Designing a Minibinder for a Single-Stranded DNA-Binding Protein

A tryptophan lies on one strand of the target site, among arginines, acidic residues and small hydrophobic side chains. The target is a single-stranded DNA-binding protein from Actinomycetota, and the binder is a 90-residue miniprotein. All structures and changes in binding described here are computed predictions, not measurements.

Target sequence: MMNETTITHIGNLTADPELRVTPSGIAVANFTVAATPRTFDRATNQWRDGDALFLRCTLWRDAAEHAADSLTSGDRVIVTGRLRQRSFETREGEQRTVIELDVDEIGPSLKFATAKPVKATRTGDDEPD

Starting binder: GYEIELQYEYDPNLSARENFEGYAEDVFSQLRQYAKEGVSPDELVDLFVDAMIDIMLEIFDKPGFTDELYELLLELKSKATNRFFDEFFN

Modelled complex:
């Protein structure tokens, strides 16, 4: 599909990734990444939190299994993917917005933490017999 | 809570697009019934989103995952999403 919007979103997992695997081994992981922008307040000489952005993410295949094995609630991550946004009105007349990301890549942020990747050789790399 | 369980069965004589459409009609039929029962807009959206993931899982489980099939299913999901919002919220 043309005219897709690809973004980079950085934030913290709100919960552990939810992993599902089919009988044939196809995996999907669902998780939400919350980003809270901060602005510097010169009057108090301190940083203040702005409104959080919550991005519901879907990640497929081996990367889904890797993410579920590697990441947990609160971890800071960098995600890239294709952004979807839809809006609707509730019965009460309130506007609601649904924002989703079809994830292309995810990694842990090293801004405040260290990470030591473990090589993933599980699928297809084993000797045939 | 409410759930959508796919009742459509994958037909190997049909294309991935045709199978997706069959699953989607199944999902829309159930969503229409839930809407008549008074299920909230927020819950209908969650049901739809989860159902789209379930459809993609079902299709990948049959012919297998390829990059070409993934791109096709993302396009079909996008169209189904537009239809869902048009039908239930416009």
């Amino acid at each position: 599909m043309m005219n897709e919007t690809t973004i980079t979103h950085i934030g913290n997992l709100t919960a552990d990734p939810e992993l599902r695997v089919t009988p044939s081994g196809i995996a999907v992981a669902n998780f939400t990444v919350a980003a809270t922008p901060r602005t510097f307040d010169r009057a108090t000489n301190q940083w203040r939190d702005g409104d959080a952005l919550f991005l519901r993410c879907t990640l497929w295949r081996d990367a889904a299994e890797h993410a579920a094995d590697s990441l947990t609630s609160g971890d800071r991550v960098i995600v890239t993917g294709r952004l979807r946004q839809r809006s609707f009105e509730t019965r009460e007349g309130e506007q609601r917005t649904v924002i989703e990301l079809d994830v292309d890549e995810i990694g842990p942020s090293l801004k405040f933490a260290t990470a030591k990747p473990v090589k993933a050789t599980r699928t297809g790399d084993d000797e045939p017999d | 809570g409410y759930e959508i369980e796919l009742q459509y069965e994958y037909d190997p004589n049909l294309s991935a697009r045709e199978n997706f459409e069959g699953y989607a009609e199944d999902v829309f039929s159930q969503l229409r019934q839930y809407a008549k029962e008074g299920v909230s807009p927020d819950e209908l959206v969650d049901l739809f989103v989860d159902a789209m993931i379930d459809i993609m899982l079902e299709i990948f489980d049959k012919p297998g995952f390829t990059d070409e099939l993934y791109e096709l299913l993302l396009e079909l999901k996008s169209k189904a999403t537009n239809r869902f919002f048009d039908e239930f919220f416009n």

The binder lays its second and third helices across the target's strands, from Trp60 at one end of the site to Phe88 at the other. Each step changes the binder and is compared with the baseline, the best design up to that point.

Step 1. The predicted affinity of the D54E variant comes out about even with the baseline. Glutamate keeps aspartate's salt bridge to target Arg20, while binder Asp50 switches from target Arg56 to Arg20. Either acid seems to serve, and the baseline stays.

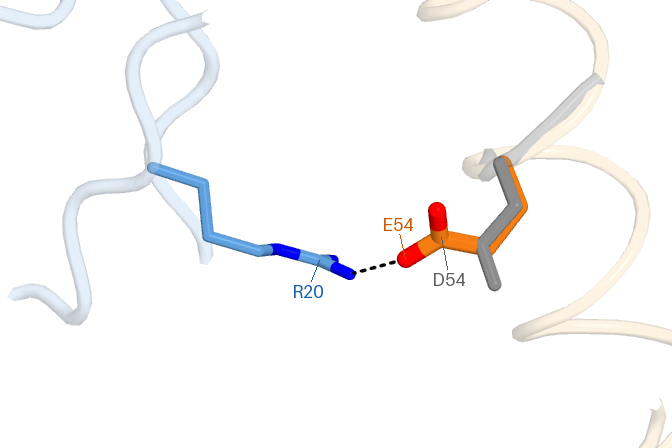
D54E beside target Arg20, with the old side chain gray, the new one orange and the target's residues blue. Only one of the repeated predictions is pictured each time, with dashes for its possible hydrogen bonds; the description keeps to bonds found in a majority of the models.

Step 2. After D46P+I53V+E75Q, the binder is expected to hold on far more loosely. The original residues meet target Arg56, Val28, Trp60 and Met1, but the variant has no reliable docking position. Proline may disrupt the second helix, although the three changes cannot be separated. They are dropped.

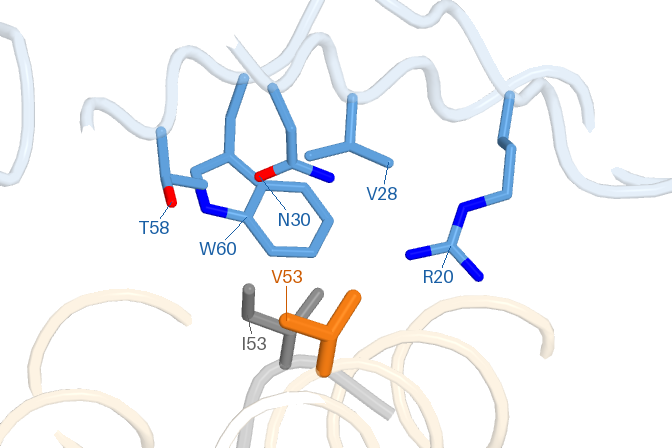
I53V near target Val28, Thr58 and Trp60.

Step 3. According to the model, D61E leaves binding essentially unaffected. Like aspartate, the longer glutamate hydrogen-bonds to target Thr22 and Ser24, which probably explains the tolerance. It also packs against Ser24, while binder Asp50 loses its salt bridge. Aspartate is retained.

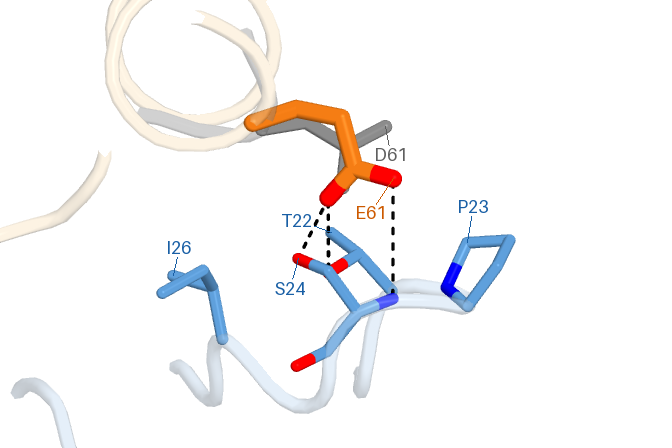
D61E beside target Thr22, Pro23 and Ser24.

Step 4. The computed affinity of S40E+D42E+V49L comes out far ahead. Binder Ser40 only grazes target Arg91, whereas Glu40 packs against it and forms a salt bridge. Glu42 keeps its contacts with target Phe88 and Arg96 and adds Thr90, and Leu49, like valine, rests on target Glu100. The new charge pair and extra packing plausibly outweigh bringing both glutamates near target Glu92, though no single change can be credited. All three enter the baseline.

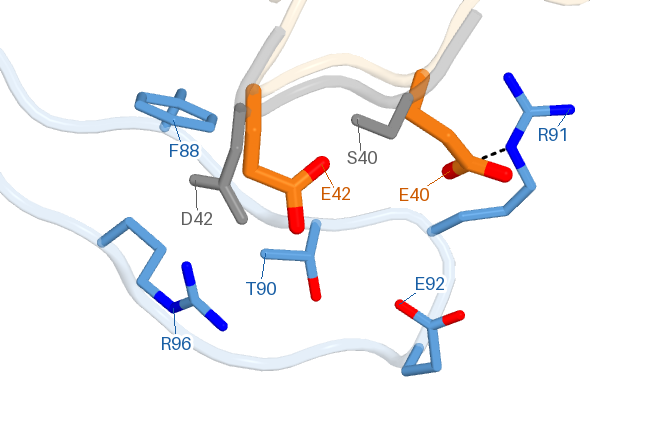
S40E and D42E near target Phe88, Thr90, Arg91, Glu92 and Arg96.

Step 5. After Y70L, the modelled binder grips far more loosely. Leucine still touches target Trp60 and also reaches Arg61, but binder Ile53 and Phe65 lose contact with the tryptophan, and binder Leu74 leaves target Asp102. The broad tyrosine ring appears to support the packing around it, and it stays.

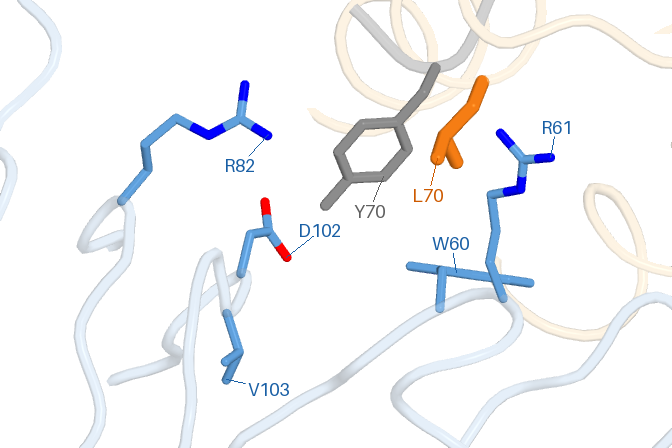
Y70L near target Trp60, Arg61 and Asp102.

Step 6. According to the model, L57F increases binding. Phenylalanine keeps leucine's contacts with target Thr22, Val28 and Trp60 and extends to Arg20 and Val21, suggesting that the ring covers strand surface left open before. Nearby, binder Asp61 trades its hydrogen bond to Thr22 for further contact with target Pro23 and Ser24. Phe57 joins the baseline.

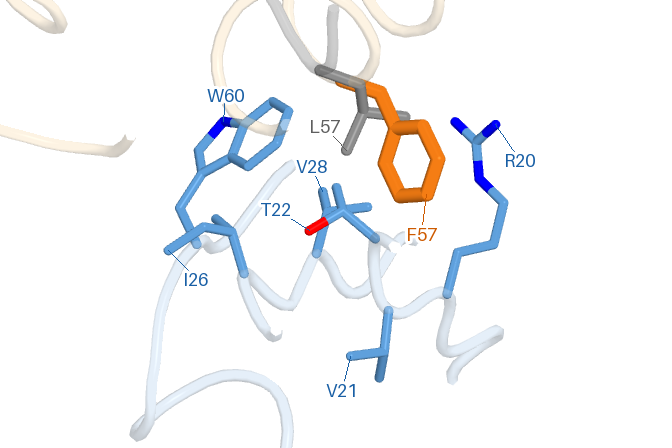
L57F among target Arg20, Val21, Thr22, Val28 and Trp60.

Step 7. In predicted affinity, I53M+D67N+Y70Q falls far behind, and its placement on the target is uncertain. The changes replace two residues that pack on target Trp60 and remove the charge paired with target Arg61. Losing Tyr70 is a plausible cause, given step 5, but is not isolated here. The baseline stands.

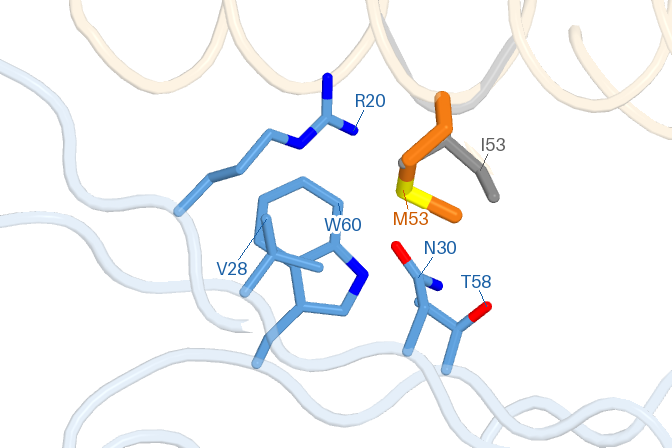
I53M near target Val28, Thr58 and Trp60.

Step 8. After I53Y, the binder is predicted to hold on more loosely. Isoleucine packs on target Trp60, whereas tyrosine lies against Thr58 and hydrogen-bonds to Asp102. Binder Lys77 also comes near the like-charged target Arg84. The new hydrogen bond apparently fails to repay the lost hydrophobic contact, so isoleucine remains.

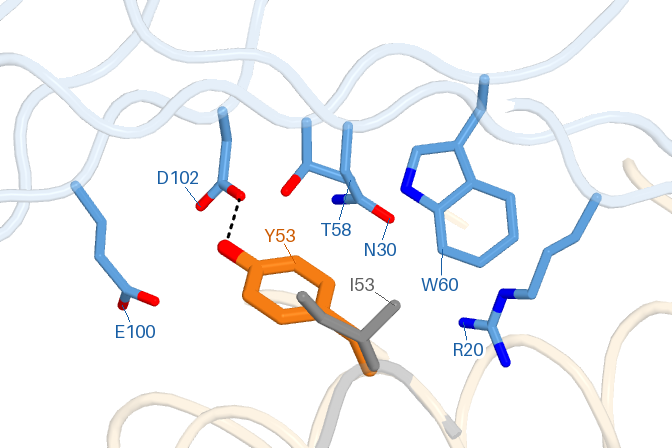
I53Y near target Thr58, Trp60 and Asp102.

Step 9. In the model, D46E makes no clear difference to binding. Both acids form a salt bridge with target Arg56, whose flexible side chain can presumably accommodate either length. The change is not adopted.

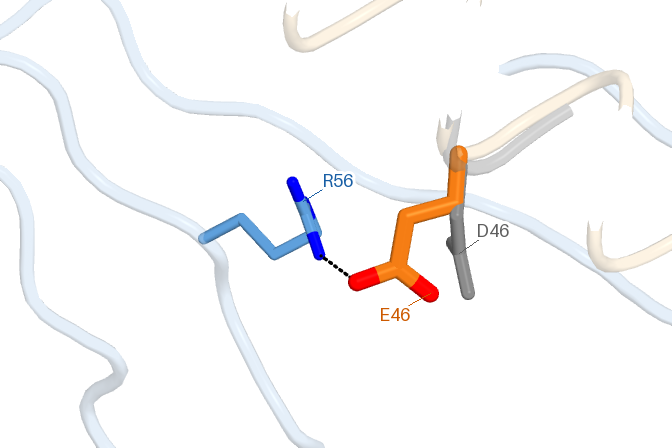
D46E beside target Arg56.

Step 10. The computed affinity of D46R+D50E+F89V comes out about even. Neither Arg46 nor Glu50 makes a lasting contact, so the binder's salt bridges to target Arg56 vanish, while Val89 still touches target Phe88. Those bridges seem dispensable, which points further toward the proline as the problem in step 2. The baseline is unchanged.

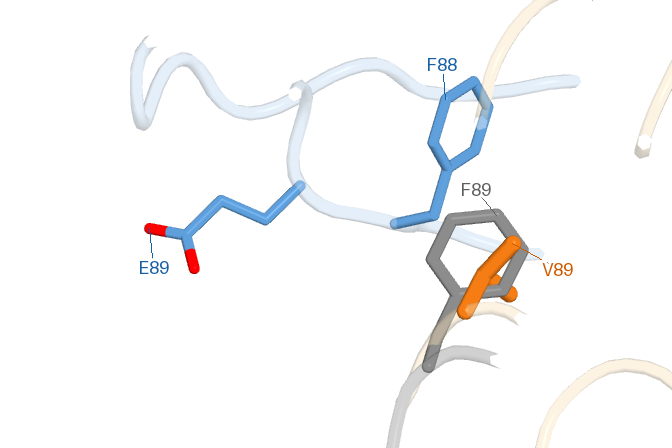
F89V beside target Phe88 and Glu89.

Step 11. After F60M, the expected hold on the target is far looser. Methionine still meets target Ile26 and Trp60, but binder Phe65 loses contact with the tryptophan. A flexible chain may support this cluster less well than a flat ring, and phenylalanine is kept.

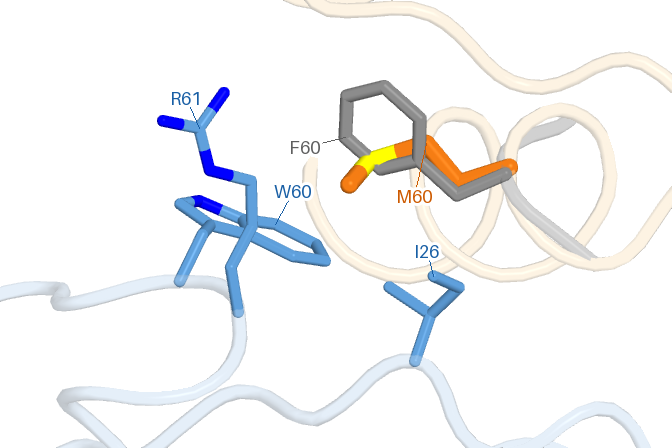
F60M near target Ile26, Trp60 and Arg61.

Step 12. According to the model, E40F+E42W+F85G greatly decreases binding, leaving no dependable bound arrangement. The changes remove the acid paired with target Arg91, put a bulky ring beside Phe88 and Thr90, and delete the side chain that covers Arg86 and Phe88. Glycine may also weaken the third helix. Any of these could contribute, and none is kept.

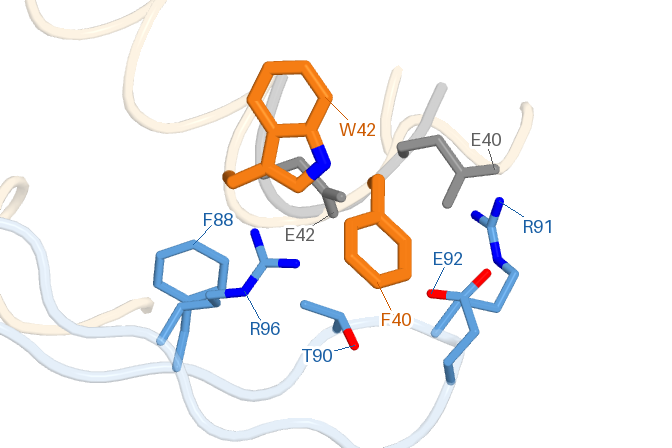
E40F and E42W, laid onto the earlier design's pose, near target Phe88, Thr90 and Arg91.

Step 13. The F60W variant trails far behind in predicted affinity. The larger ring still touches target Ile26 and Trp60, yet binder Phe65 again loses the tryptophan, and binder Asp61 gives up a backbone hydrogen bond to target Ser24. Together with step 11, this suggests that the position needs phenylalanine's particular shape, so it stays.

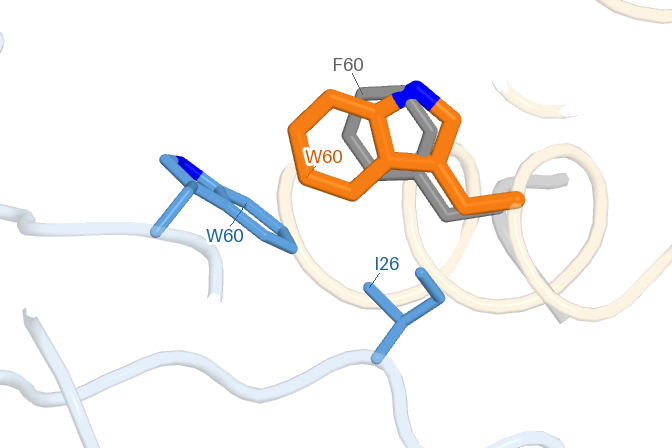
F60W beside target Ile26 and Trp60.

Step 14. After V45F, the modelled binder holds on far more loosely. Valine touches both target Phe88 and Val98, but phenylalanine keeps only Val98, and binder Pro41 loses target Phe88 and Thr90. The ring probably crowds this end of the interface apart. A new salt bridge from binder Lys77 to target Glu100 does not compensate, and valine remains.

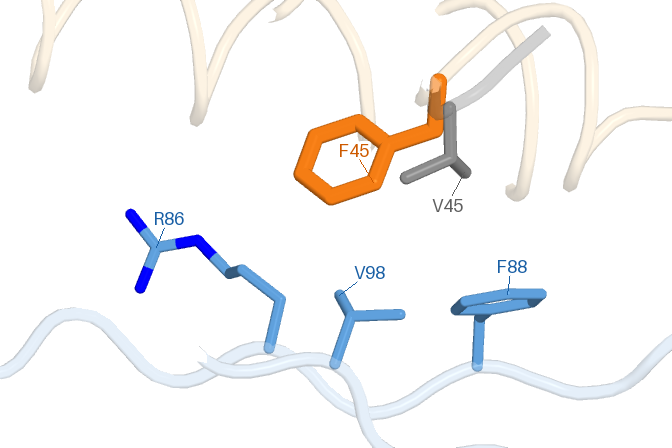
V45F near target Arg86, Phe88 and Val98.

Step 15. The model indicates that V45A+L49P+F89L greatly decreases binding. Leu89 still meets target Phe88, but Ala45 loses target Val98, and Pro49 keeps only Glu100, giving up leucine's contacts with Arg56 and Val98. The backbone hydrogen bonds from binder Gly38 and Val39 to target Arg91 also disappear. Reduced packing and a proline-distorted helix may both be responsible, and the set is discarded.

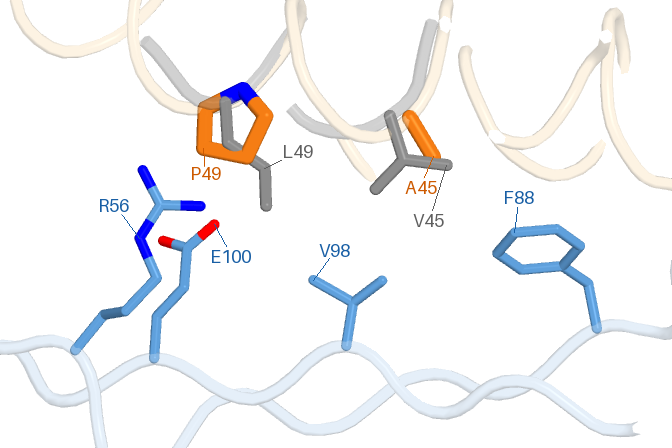
V45A and L49P near target Arg56, Phe88, Val98 and Glu100.

Step 16. The predicted affinity of E42N+L49I+I53V comes out about even. Asn42 keeps target Phe88, loses Thr90 and removes a like charge near Glu92. Ile49 keeps target Arg56 and Glu100 but not Val98, and Val53 still packs on Trp60. These modest swaps are tolerated together, so I53V alone is unlikely to explain step 2. The baseline holds.

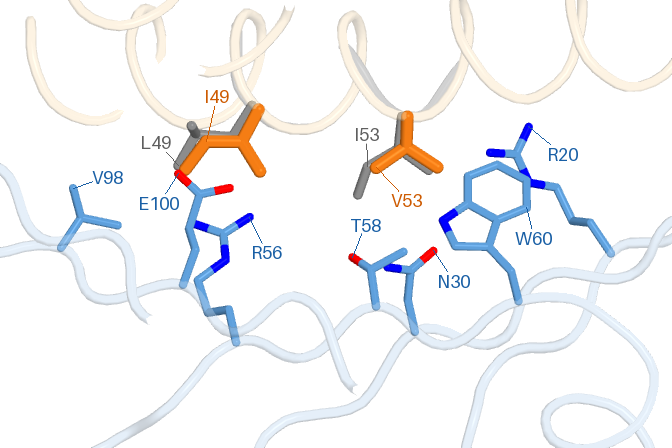
L49I and I53V near target Arg56, Trp60, Val98 and Glu100.

Step 17. After E40D+F65E+F89R, the binder is expected to hold on far more loosely, and no trustworthy pose emerges. The acid facing target Arg91 is shortened, and charges replace the rings packed on target Ile26, Trp60 and Arg61 at one end and Phe88 at the other. Charge probably suits these hydrophobic contacts poorly, though the individual effects are unresolved. The changes are dropped.

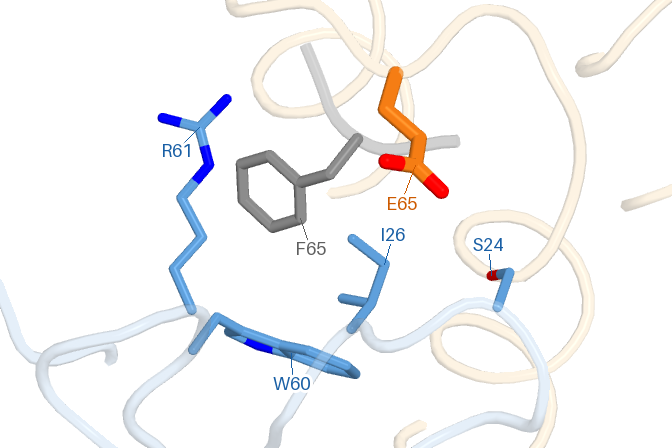
F65E, laid onto the earlier design's pose, near target Ile26, Trp60 and Arg61.

The best design is that of step 6, carrying S40E+D42E+V49L+L57F. It has a confidently modelled interface and is predicted to bind far better than the starting design.

Final binder: GYEIELQYEYDPNLSARENFEGYAEDVFSQLRQYAKEGVEPEELVDLFLDAMIDIMFEIFDKPGFTDELYELLLELKSKATNRFFDEFFN

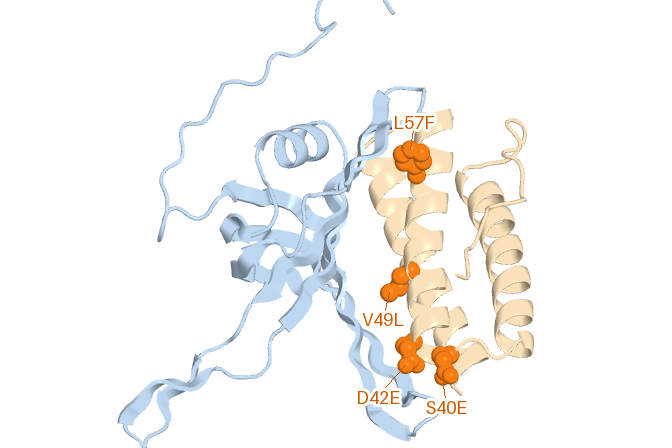
The whole final complex, with the target pale blue, the binder pale orange and the side chains that differ from the start as orange spheres.

The predictions favor a closely fitted aromatic cluster around target Trp60 and Ile26. On the binder this means Phe57 reaching along the neighboring strand, Phe60 and Tyr70 left intact, probably Phe65 as well, and a compact branched residue at 53. At target Phe88 and Val98, they favor a small valine at binder position 45 and leucine or isoleucine at 49, with Pro41 and Phe85 packing alongside.

Among polar contacts, the predictions favor Glu40 facing target Arg91, a gain seen only together with Glu42 and Leu49. Either acid serves at binder positions 46, 54 and 61, and the salt bridges to target Arg56 appear to matter little. The changes to avoid are large rings at 45 or 53, methionine or tryptophan at 60, leucine at 70 and, on the less direct evidence of combined changes, proline or glycine within the contact helices and charges in place of interface phenylalanines.